The target is aminoglycoside N(6')-acetyltransferase type 1 from Vagococcus: MIKECSTKDIHELVILAQEIYHNSSKDELIEEFRSYLNQSNQQILLWTDVTEIVGFAQFSIRTDYVEGTHSSPCGYLEGVFVKETYRHQKIAKKLVQQGQHWTEVNGCSEFASDCEIDNVASLSFHQKIGFKEVSRTIHFLKKDKKR

The starting binder is a nanobody, numbered sequentially along its chain: QVQLVESGGGLVQAGDSLRLSCAASGRTFSIDFMAWFRQAPGKEREFVAAISREDGSTYYADSVRGRFTISKDNAKNTVNLRMNSLKSEDTAIYYCAALRALGEGKGPPYRAEYYWGQGTQVTVSS

Structure prediction before any mutation:
Amino acid sequence: MIKECSTKDIHELVILAQEIYHNSSKDELIEEFRSYLNQSNQQILLWTDVTEIVGFAQFSIRTDYVEGTHSSPCGYLEGVFVKETYRHQKIAKKLVQQGQHWTEVNGCSEFASDCEIDNVASLSFHQKIGFKEVSRTIHFLKKDKKR
Amino acid sequence: QVQLVESGGGLVQAGDSLRLSCAASGRTFSIDFMAWFRQAPGKEREFVAAISREDGSTYYADSVRGRFTISKDNAKNTVNLRMNSLKSEDTAIYYCAALRALGEGKGPPYRAEYYWGQGTQVTVSS
Repeated sequence: MIKECSTKDIHELVILAQEIYHNSSKDELIEEFRSYLNQSNQQILLWTDVTEIVGFAQFSIRTDYVEGTHSSPCGYLEGVFVKETYRHQKIAKKLVQQGQHWTEVNGCSEFASDCEIDNVASLSFHQKIGFKEVSRTIHFLKKDKKR
Repeated sequence: QVQLVESGGGLVQAGDSLRLSCAASGRTFSIDFMAWFRQAPGKEREFVAAISREDGSTYYADSVRGRFTISKDNAKNTVNLRMNSLKSEDTAIYYCAALRALGEGKGPPYRAEYYWGQGTQVTVSS
């Protein structure tokens, strides 16, 4: 069952999200998700099996430039994760479809996303749910002296 | 748990074709994707091609699309990379990889279990 994330869900959501955001502390994720619930340009959807959160998806409405798009505002898939034992039930696809609808209701005509070039599972997922690759980008970093 | 052995590398001329093979053994039933990566001297390892064990869908890096073909032989538990129209830029160590996804979707960083072969050298002379 799909539901919108509420403050009551954050603790359980963070436990799930740490499985894929392992570089973030529990406290960092709690604050980040709590902040998102207070923003009208953010949406978090959950998939529950009885009482357990087994998947989530995070969406945003972006007004700054989004690579490969031609409109503003633009809907964006920020993240989606469904537990391995719940794969092949179209849960992630249904979560993303619901989030895309939310962006359409909020005035978006494009829905974008990204993944790392060597993330084959995510690449496969995006193509299966209807995204088309439009761009690849190279990121450069030059460190400042102090840090 | 999963062991991968590449073969078929060598020295060829630009424009030639070459076929790489990767034999998988061990606990292969949980593997979601078989893939090829490559690493040129002084560069980071980069994705080349992948094939889904679920439905046989194939995925290619832009630099090799149309020239390379990934395929699998389920009877021999192997994955192959047929490389046509080779260029000097294709010179690299080619690694077979097996991937077990720990979930479905998108998120940075995406978690997966990767198993790697030892690599096979492909050298393309002009």

Nothing here rests on measurement; all structures and effects on binding are predicted.

The first candidate changes the binder's Phe33 to Asn and Arg111 to Tyr. Phe33, in CDR1, rests on the target's Val120, Ala121 and Ser124, while Arg111, in CDR3, lies against target Glu19 and hydrogen-bonds to its backbone. Relative to the starting design, the pair reduces predicted binding, and the candidate is dropped. It cannot be placed reliably on the target, and either the lost ring or the lost hydrogen bond could be responsible.

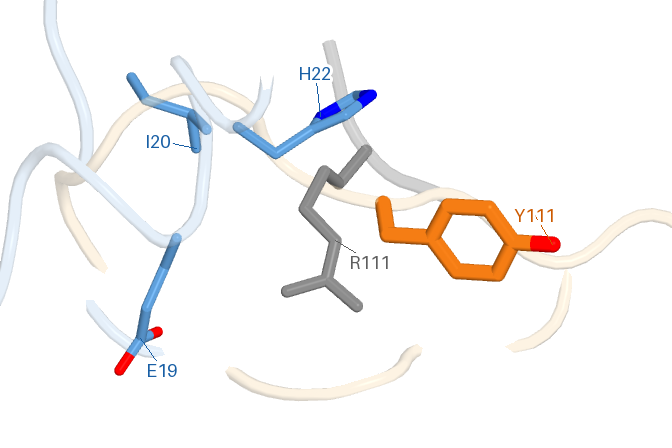
Arg111 to Tyr, overlaid on the earlier pose near target Glu19, Ile20 and His22, with the old side chain gray, the new one orange and target residues blue. These views use one predicted model apiece and draw its polar contacts as dashes; the text follows the consensus of the predictions, so the two can differ.

Next comes Gly105 to Lys, at a CDR3 position whose backbone hydrogen-bonds to target Ser122. The modelled interaction is weakened, so the starting design remains the current lead. The new pose is uncertain, but this stretch of loop may need glycine's small size or flexibility.

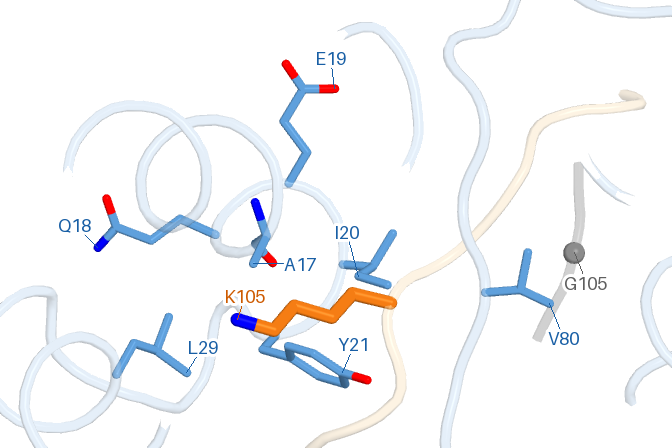
Gly105 to Lys, overlaid on the earlier pose, with target Ile20, Tyr21 and Val80.

Lys106 to Phe alters a CDR3 residue that lies along the target's Leu77, Glu78, Gly79 and His126. The lysine forms a salt bridge with target Asp114, hydrogen-bonds to Ser113 and the Leu77 and Asp114 backbones, and pairs backbone to backbone with Val80. The predicted verdict is a gain, and this becomes the current lead. Phe106 gives up the side-chain polar bonds but keeps the backbone pairing and adds packing against target Val80, Ser122 and Phe125. The pocket probably rewards a nonpolar ring more than a charge, which is costly to strip of water.

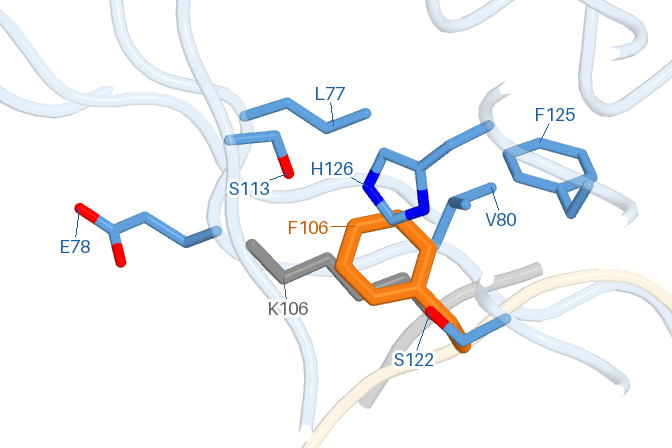
Lys106 to Phe among target Leu77, Val80, Phe125 and His126.

The next candidate combines Phe33 to Ala, Tyr59 to Leu and Phe106 to Tyr. Phe33 and CDR2's Tyr59 share the target helix around Val120 and Ser124, with Tyr59 hydrogen-bonding to the serine, while Phe106 occupies the pocket by target Phe125. Together they sharply reduce computed binding relative to the current lead. No dependable pose emerges, and removing rings from the helix cannot be separated from adding a hydroxyl to the pocket.

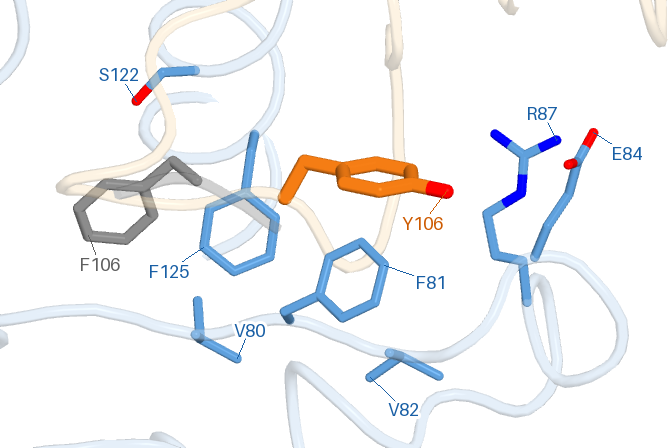
Phe106 to Tyr, with target Val80, Ser122 and Phe125.

Tyr59 to Asn is paired with Glu104 to Phe. Tyr59 covers target Val120, Leu123 and Ser124; Glu104, in CDR3, pairs its backbone with target Val82 and lies against Arg87, Ala92 and Phe125. The predicted interaction is weakened, and neither substitution is kept. The placement is unclear, though Asn would cover less of the helix and Phe would remove a negative charge near the target's arginine.

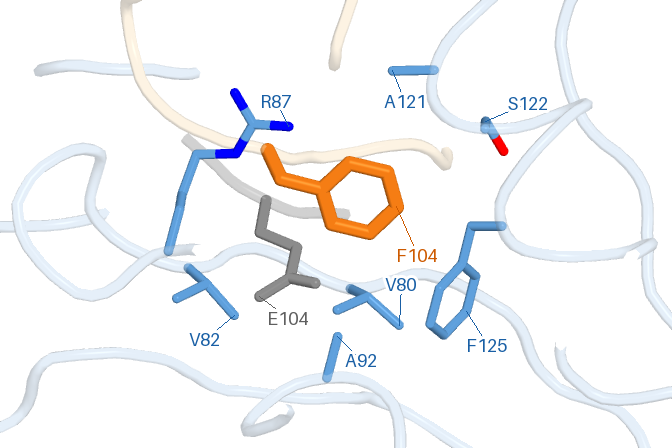
Glu104 to Phe, with target Val82, Arg87, Ala92 and Phe125.

Asp32 to Asn and Leu102 to Met change a CDR1 residue salt-bridged to target Arg87 and a CDR3 residue that only grazes target Phe81 and Glu84. The computed verdict is a large loss, leaving the lead unchanged. With no trustworthy pose, neutralizing the salt bridge is a plausible cause, but Met102 may contribute.

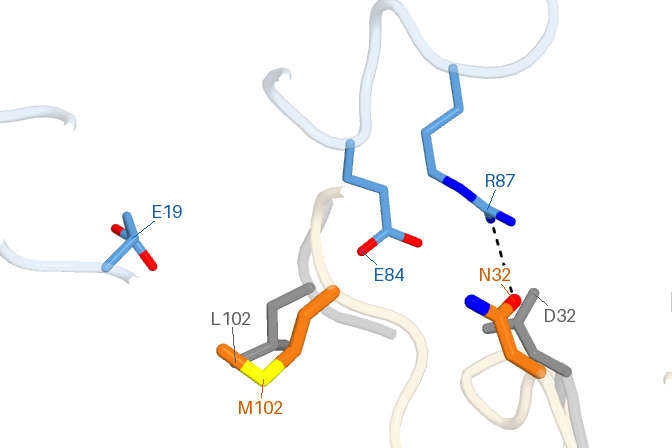
Leu102 to Met and Asp32 to Asn, with target Glu84 and Arg87.

Another candidate makes Arg100 to Ser, Leu102 to Pro and Gly103 to Ala, all in CDR3. Arg100 forms a salt bridge with target Glu84, and the other two sit lightly against the target segment around Phe81 and Glu84. These substitutions greatly reduce predicted binding and are discarded. The complex is poorly defined. Serine cannot replace the charge pair, and proline and alanine both restrict the backbone, possibly distorting the loop.

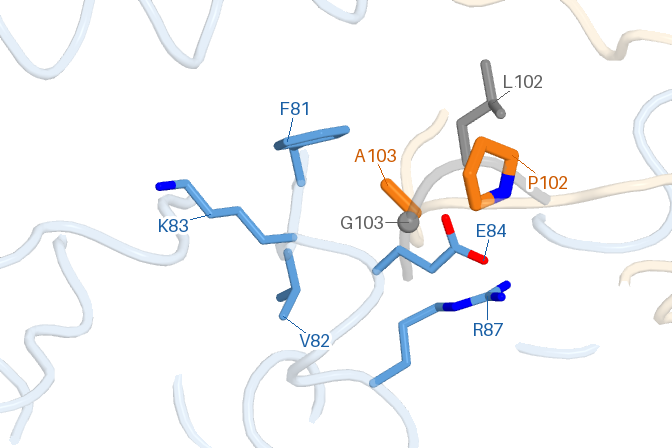
Gly103 to Ala and Leu102 to Pro beside target Phe81 through Glu84 and Arg87.

Asp32 to Leu comes with Gly105 to Leu. Asp32 is the partner of target Arg87, and Gly105 now just brushes target Val80 and Phe125. The modelled interaction is much weakened, and the lead stands. No pose is convincing, but the result fits the earlier candidates that removed this charge or enlarged this glycine.

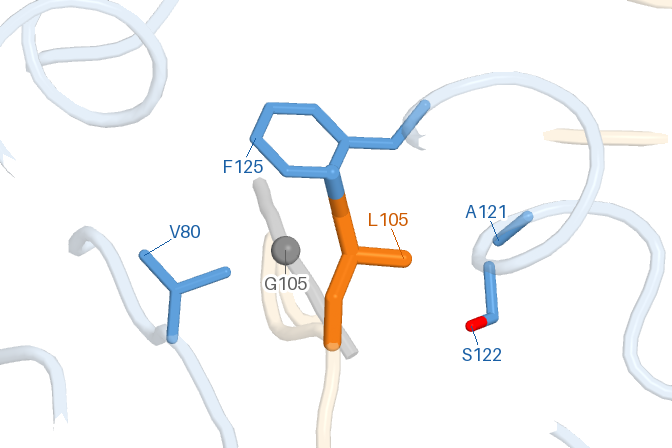
Gly105 to Leu near target Val80, Ala121, Ser122 and Phe125.

Leu102 to His and Phe106 to Leu alter the light contact with target Phe81 and Glu84 and the ring lodged among target Leu77, Val80, Phe125 and His126. The predicted verdict is a heavy loss, so both are dropped. The binder's position is unresolved. Leucine may fill the pocket less well than a flat ring, although His102 could also be at fault.

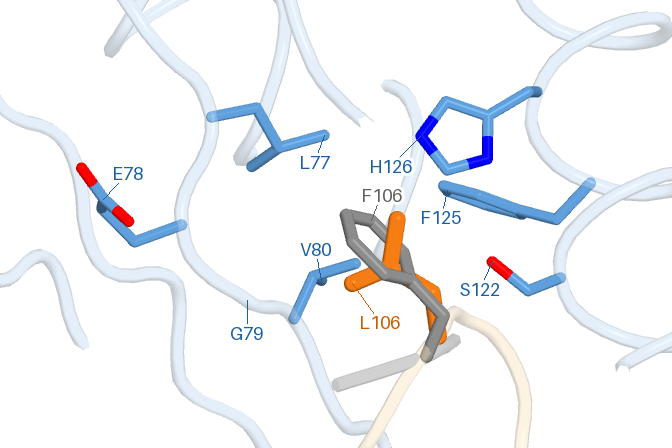
Phe106 to Leu among target Leu77, Val80, Phe125 and His126.

Gly103 to Ile, Gly107 to Leu and Tyr110 to Phe are tried together in CDR3. Gly103 skims the target from Phe81 to Glu84, Gly107 skims Glu78 and Gly79, and Tyr110 rests on Phe81. The combination strongly reduces computed binding and is set aside. There is no credible pose to inspect, but bulky residues in place of glycines could crowd or reshape the loop.

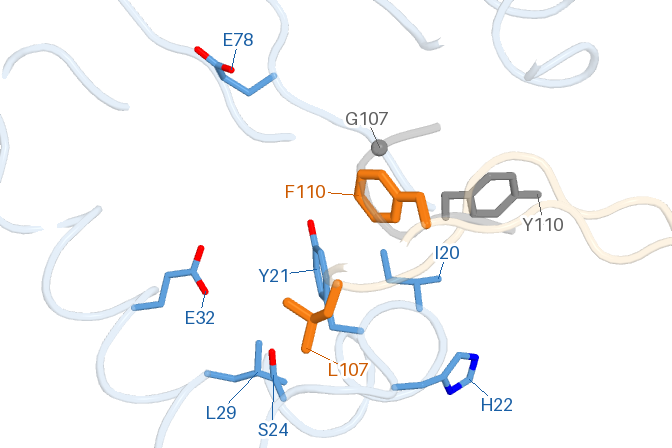
Gly107 to Leu and Tyr110 to Phe, overlaid on the earlier pose, with target Ile20, Tyr21 and Glu78.

Phe33 to Tyr adds a hydroxyl to the binder ring that sits on target Val120, Ala121 and Ser124. The predicted interaction is greatly weakened, and Phe33 stays. The pose is too uncertain to show why, though this close nonpolar contact may offer a hydroxyl neither room nor a partner.

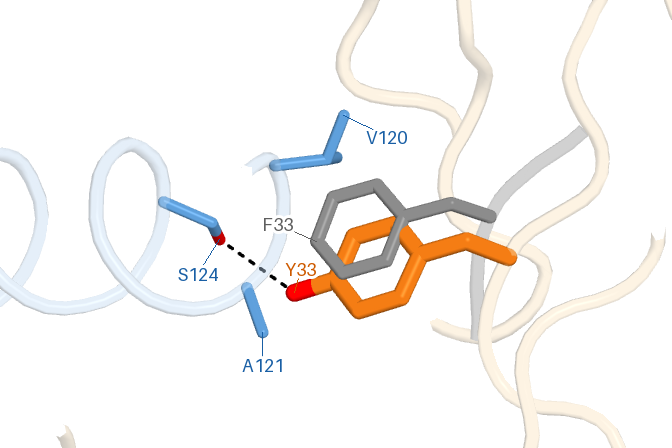
Phe33 to Tyr against target Val120, Ala121 and Ser124.

Ala101 to Leu, Pro108 to Arg and Pro109 to Phe all fall in CDR3. Ala101 hardly reaches target Glu84 and Arg87, Pro108 makes a backbone hydrogen bond to target Tyr21, and Pro109 leans on that same tyrosine. The computed verdict is a gain, making this the current lead. Leu101 meets target Arg87, while Arg108 lies on Tyr21, hydrogen-bonds to Ser24 and forms a salt bridge with Glu32. Phe109 settles among the target's Ala17, Tyr21, Leu29, Phe33 and Phe56. Filling this hydrophobic pocket and pairing charges beside it probably both help, though no substitution can be credited alone.

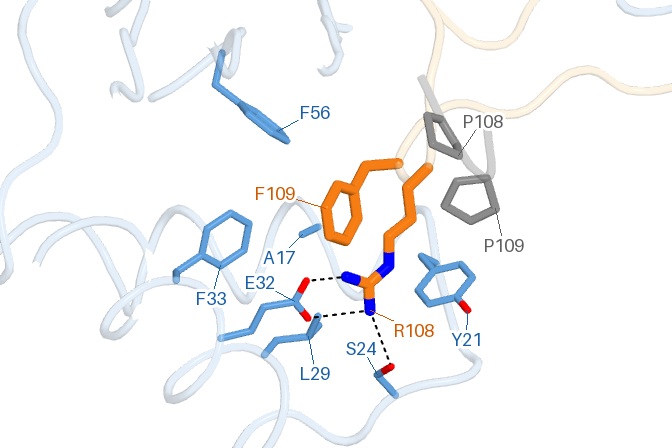
Pro109 to Phe and Pro108 to Arg, with the old binder overlaid on the new pose, near target Tyr21, Leu29, Glu32 and Phe56.

Ser57 to Asn is combined with Tyr110 to Phe. Ser57, in CDR2, has no lasting contact with the target, and Tyr110 now only brushes target Ile20, Phe81 and Ala121. The pair greatly improves predicted binding and is carried forward. Asn57 also makes no consistent contact, while Phe110 rests on target Ala121. The binder's Gly103 gains a backbone hydrogen bond to target Arg87 as Leu101 loses its packing there. Shedding the hydroxyl may let the ring sit better, but these modest changes do not explain so large an effect. Phe110's earlier poor showing may reflect the glycine substitutions that accompanied it.

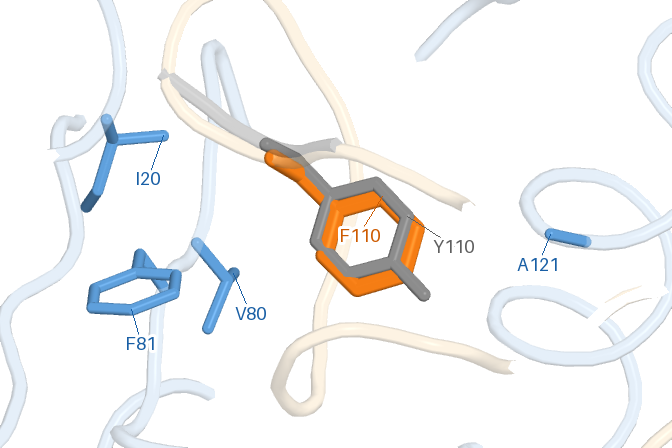
Tyr110 to Phe, with target Ile20, Phe81 and Ala121.

Tyr59 to Thr and Phe109 to Leu change the ring that covers target Val120 and Leu123 and hydrogen-bonds to Ser124 and Gln127, along with the ring in the pocket by target Tyr21. The modelled interaction is much weakened, and neither is kept. Thr59 only grazes target Leu123, and Leu109 retains target Ala17, Tyr21 and Phe56 but no longer reaches Leu29 or Phe33. Both side chains appear too small for their sites.

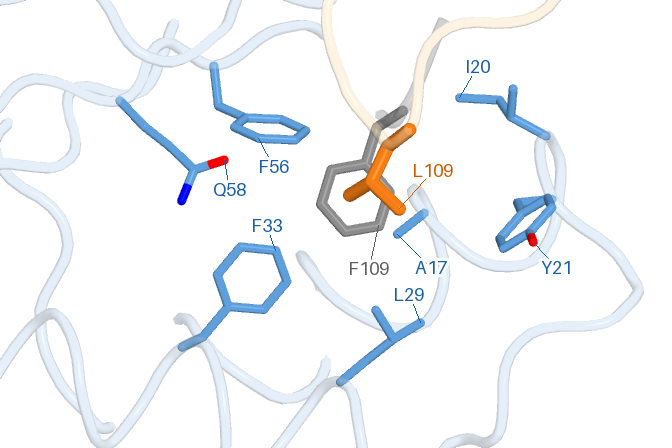
Phe109 to Leu among target Ala17, Tyr21, Leu29, Phe33 and Phe56.

Tyr59 to Asn is then tried alone, against the same target helix from Val120 to Gln127. The predicted verdict is a loss, so Tyr59 remains. Asn59 still hydrogen-bonds to target Gln127 but loses the packing and the bond to Ser124. Binder Leu99 now contacts target Val120 and Leu101 returns to Arg87, apparently without compensating. Polarity alone seems a poor substitute for the ring.

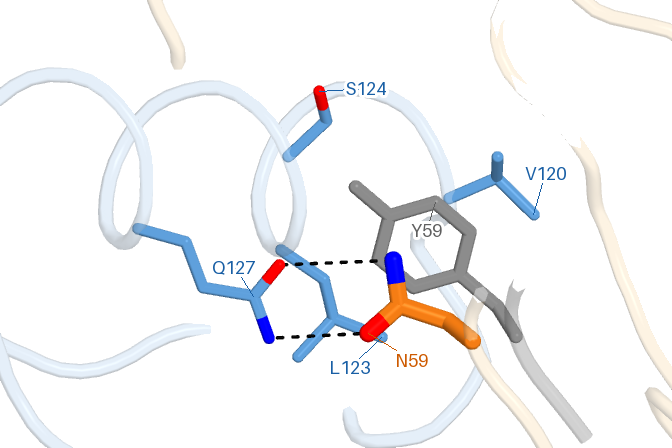
Tyr59 to Asn, with target Val120, Leu123, Ser124 and Gln127.

Phe106 to His is paired with Arg111 to Ser. Phe106 fills the pocket by target Leu77 and Phe125, and Arg111 now lies on target Ile20 and hydrogen-bonds to its backbone. The pair reduces computed binding and is dropped. His106 keeps the Val80 backbone pairing and hydrogen-bonds to target Ser122 and the Asp114 backbone, but loses packing on Glu78 through Val80. Ser111 makes no lasting contact. As with lysine, polar bonds at 106 may be worth less than nonpolar packing, though losing Arg111 could equally explain the result.

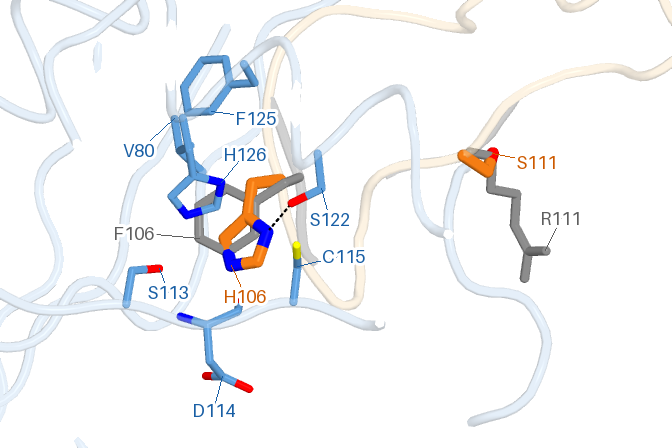
Phe106 to His and Arg111 to Ser, with target Val80, Asp114, Ser122 and Phe125.

The best design overall carries Ser57 to Asn, Ala101 to Leu, Lys106 to Phe, Pro108 to Arg, Pro109 to Phe and Tyr110 to Phe. It has a confidently modelled interface and is predicted to bind far better than the start: QVQLVESGGGLVQAGDSLRLSCAASGRTFSIDFMAWFRQAPGKEREFVAAISREDGNTYYADSVRGRFTISKDNAKNTVNLRMNSLKSEDTAIYYCAALRLLGEGFGRFFRAEYYWGQGTQVTVSS

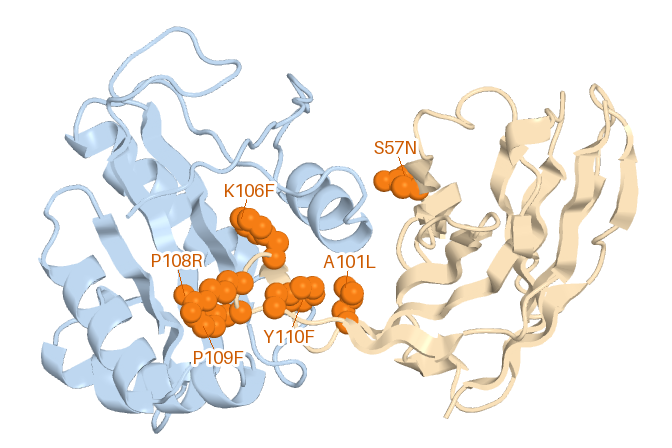
The final complex, with the target pale blue, the binder pale orange and side chains that differ from the start as orange spheres.

Against this target, the predictions favor aromatic rings on nonpolar surfaces with charge pairs around them. Binder positions 106 and 109 suit phenylalanine, in the target pockets at Leu77 and Phe125 and at Tyr21 and Phe56, respectively. The target helix from Val120 to Gln127 takes the binder's Phe33, Tyr59 and Phe110, while binder residues 104 and 106 pair their backbones with the target strand at Val82 and Val80. The favored design also matches binder Asp32, Arg100 and Arg108 with target Arg87, Glu84 and Glu32, and keeps Arg111 against target Ile20.

The predictions argue against a hydroxyl on binder Phe33, a smaller residue at 59 and bulk at Gly105. With less certainty, since the substitutions came in groups, they also disfavor shrinking the pocket rings, neutralizing Asp32 or Arg100, and replacing Leu102, Gly103 or Gly107, whose sparse contacts may conceal a role in shaping CDR3.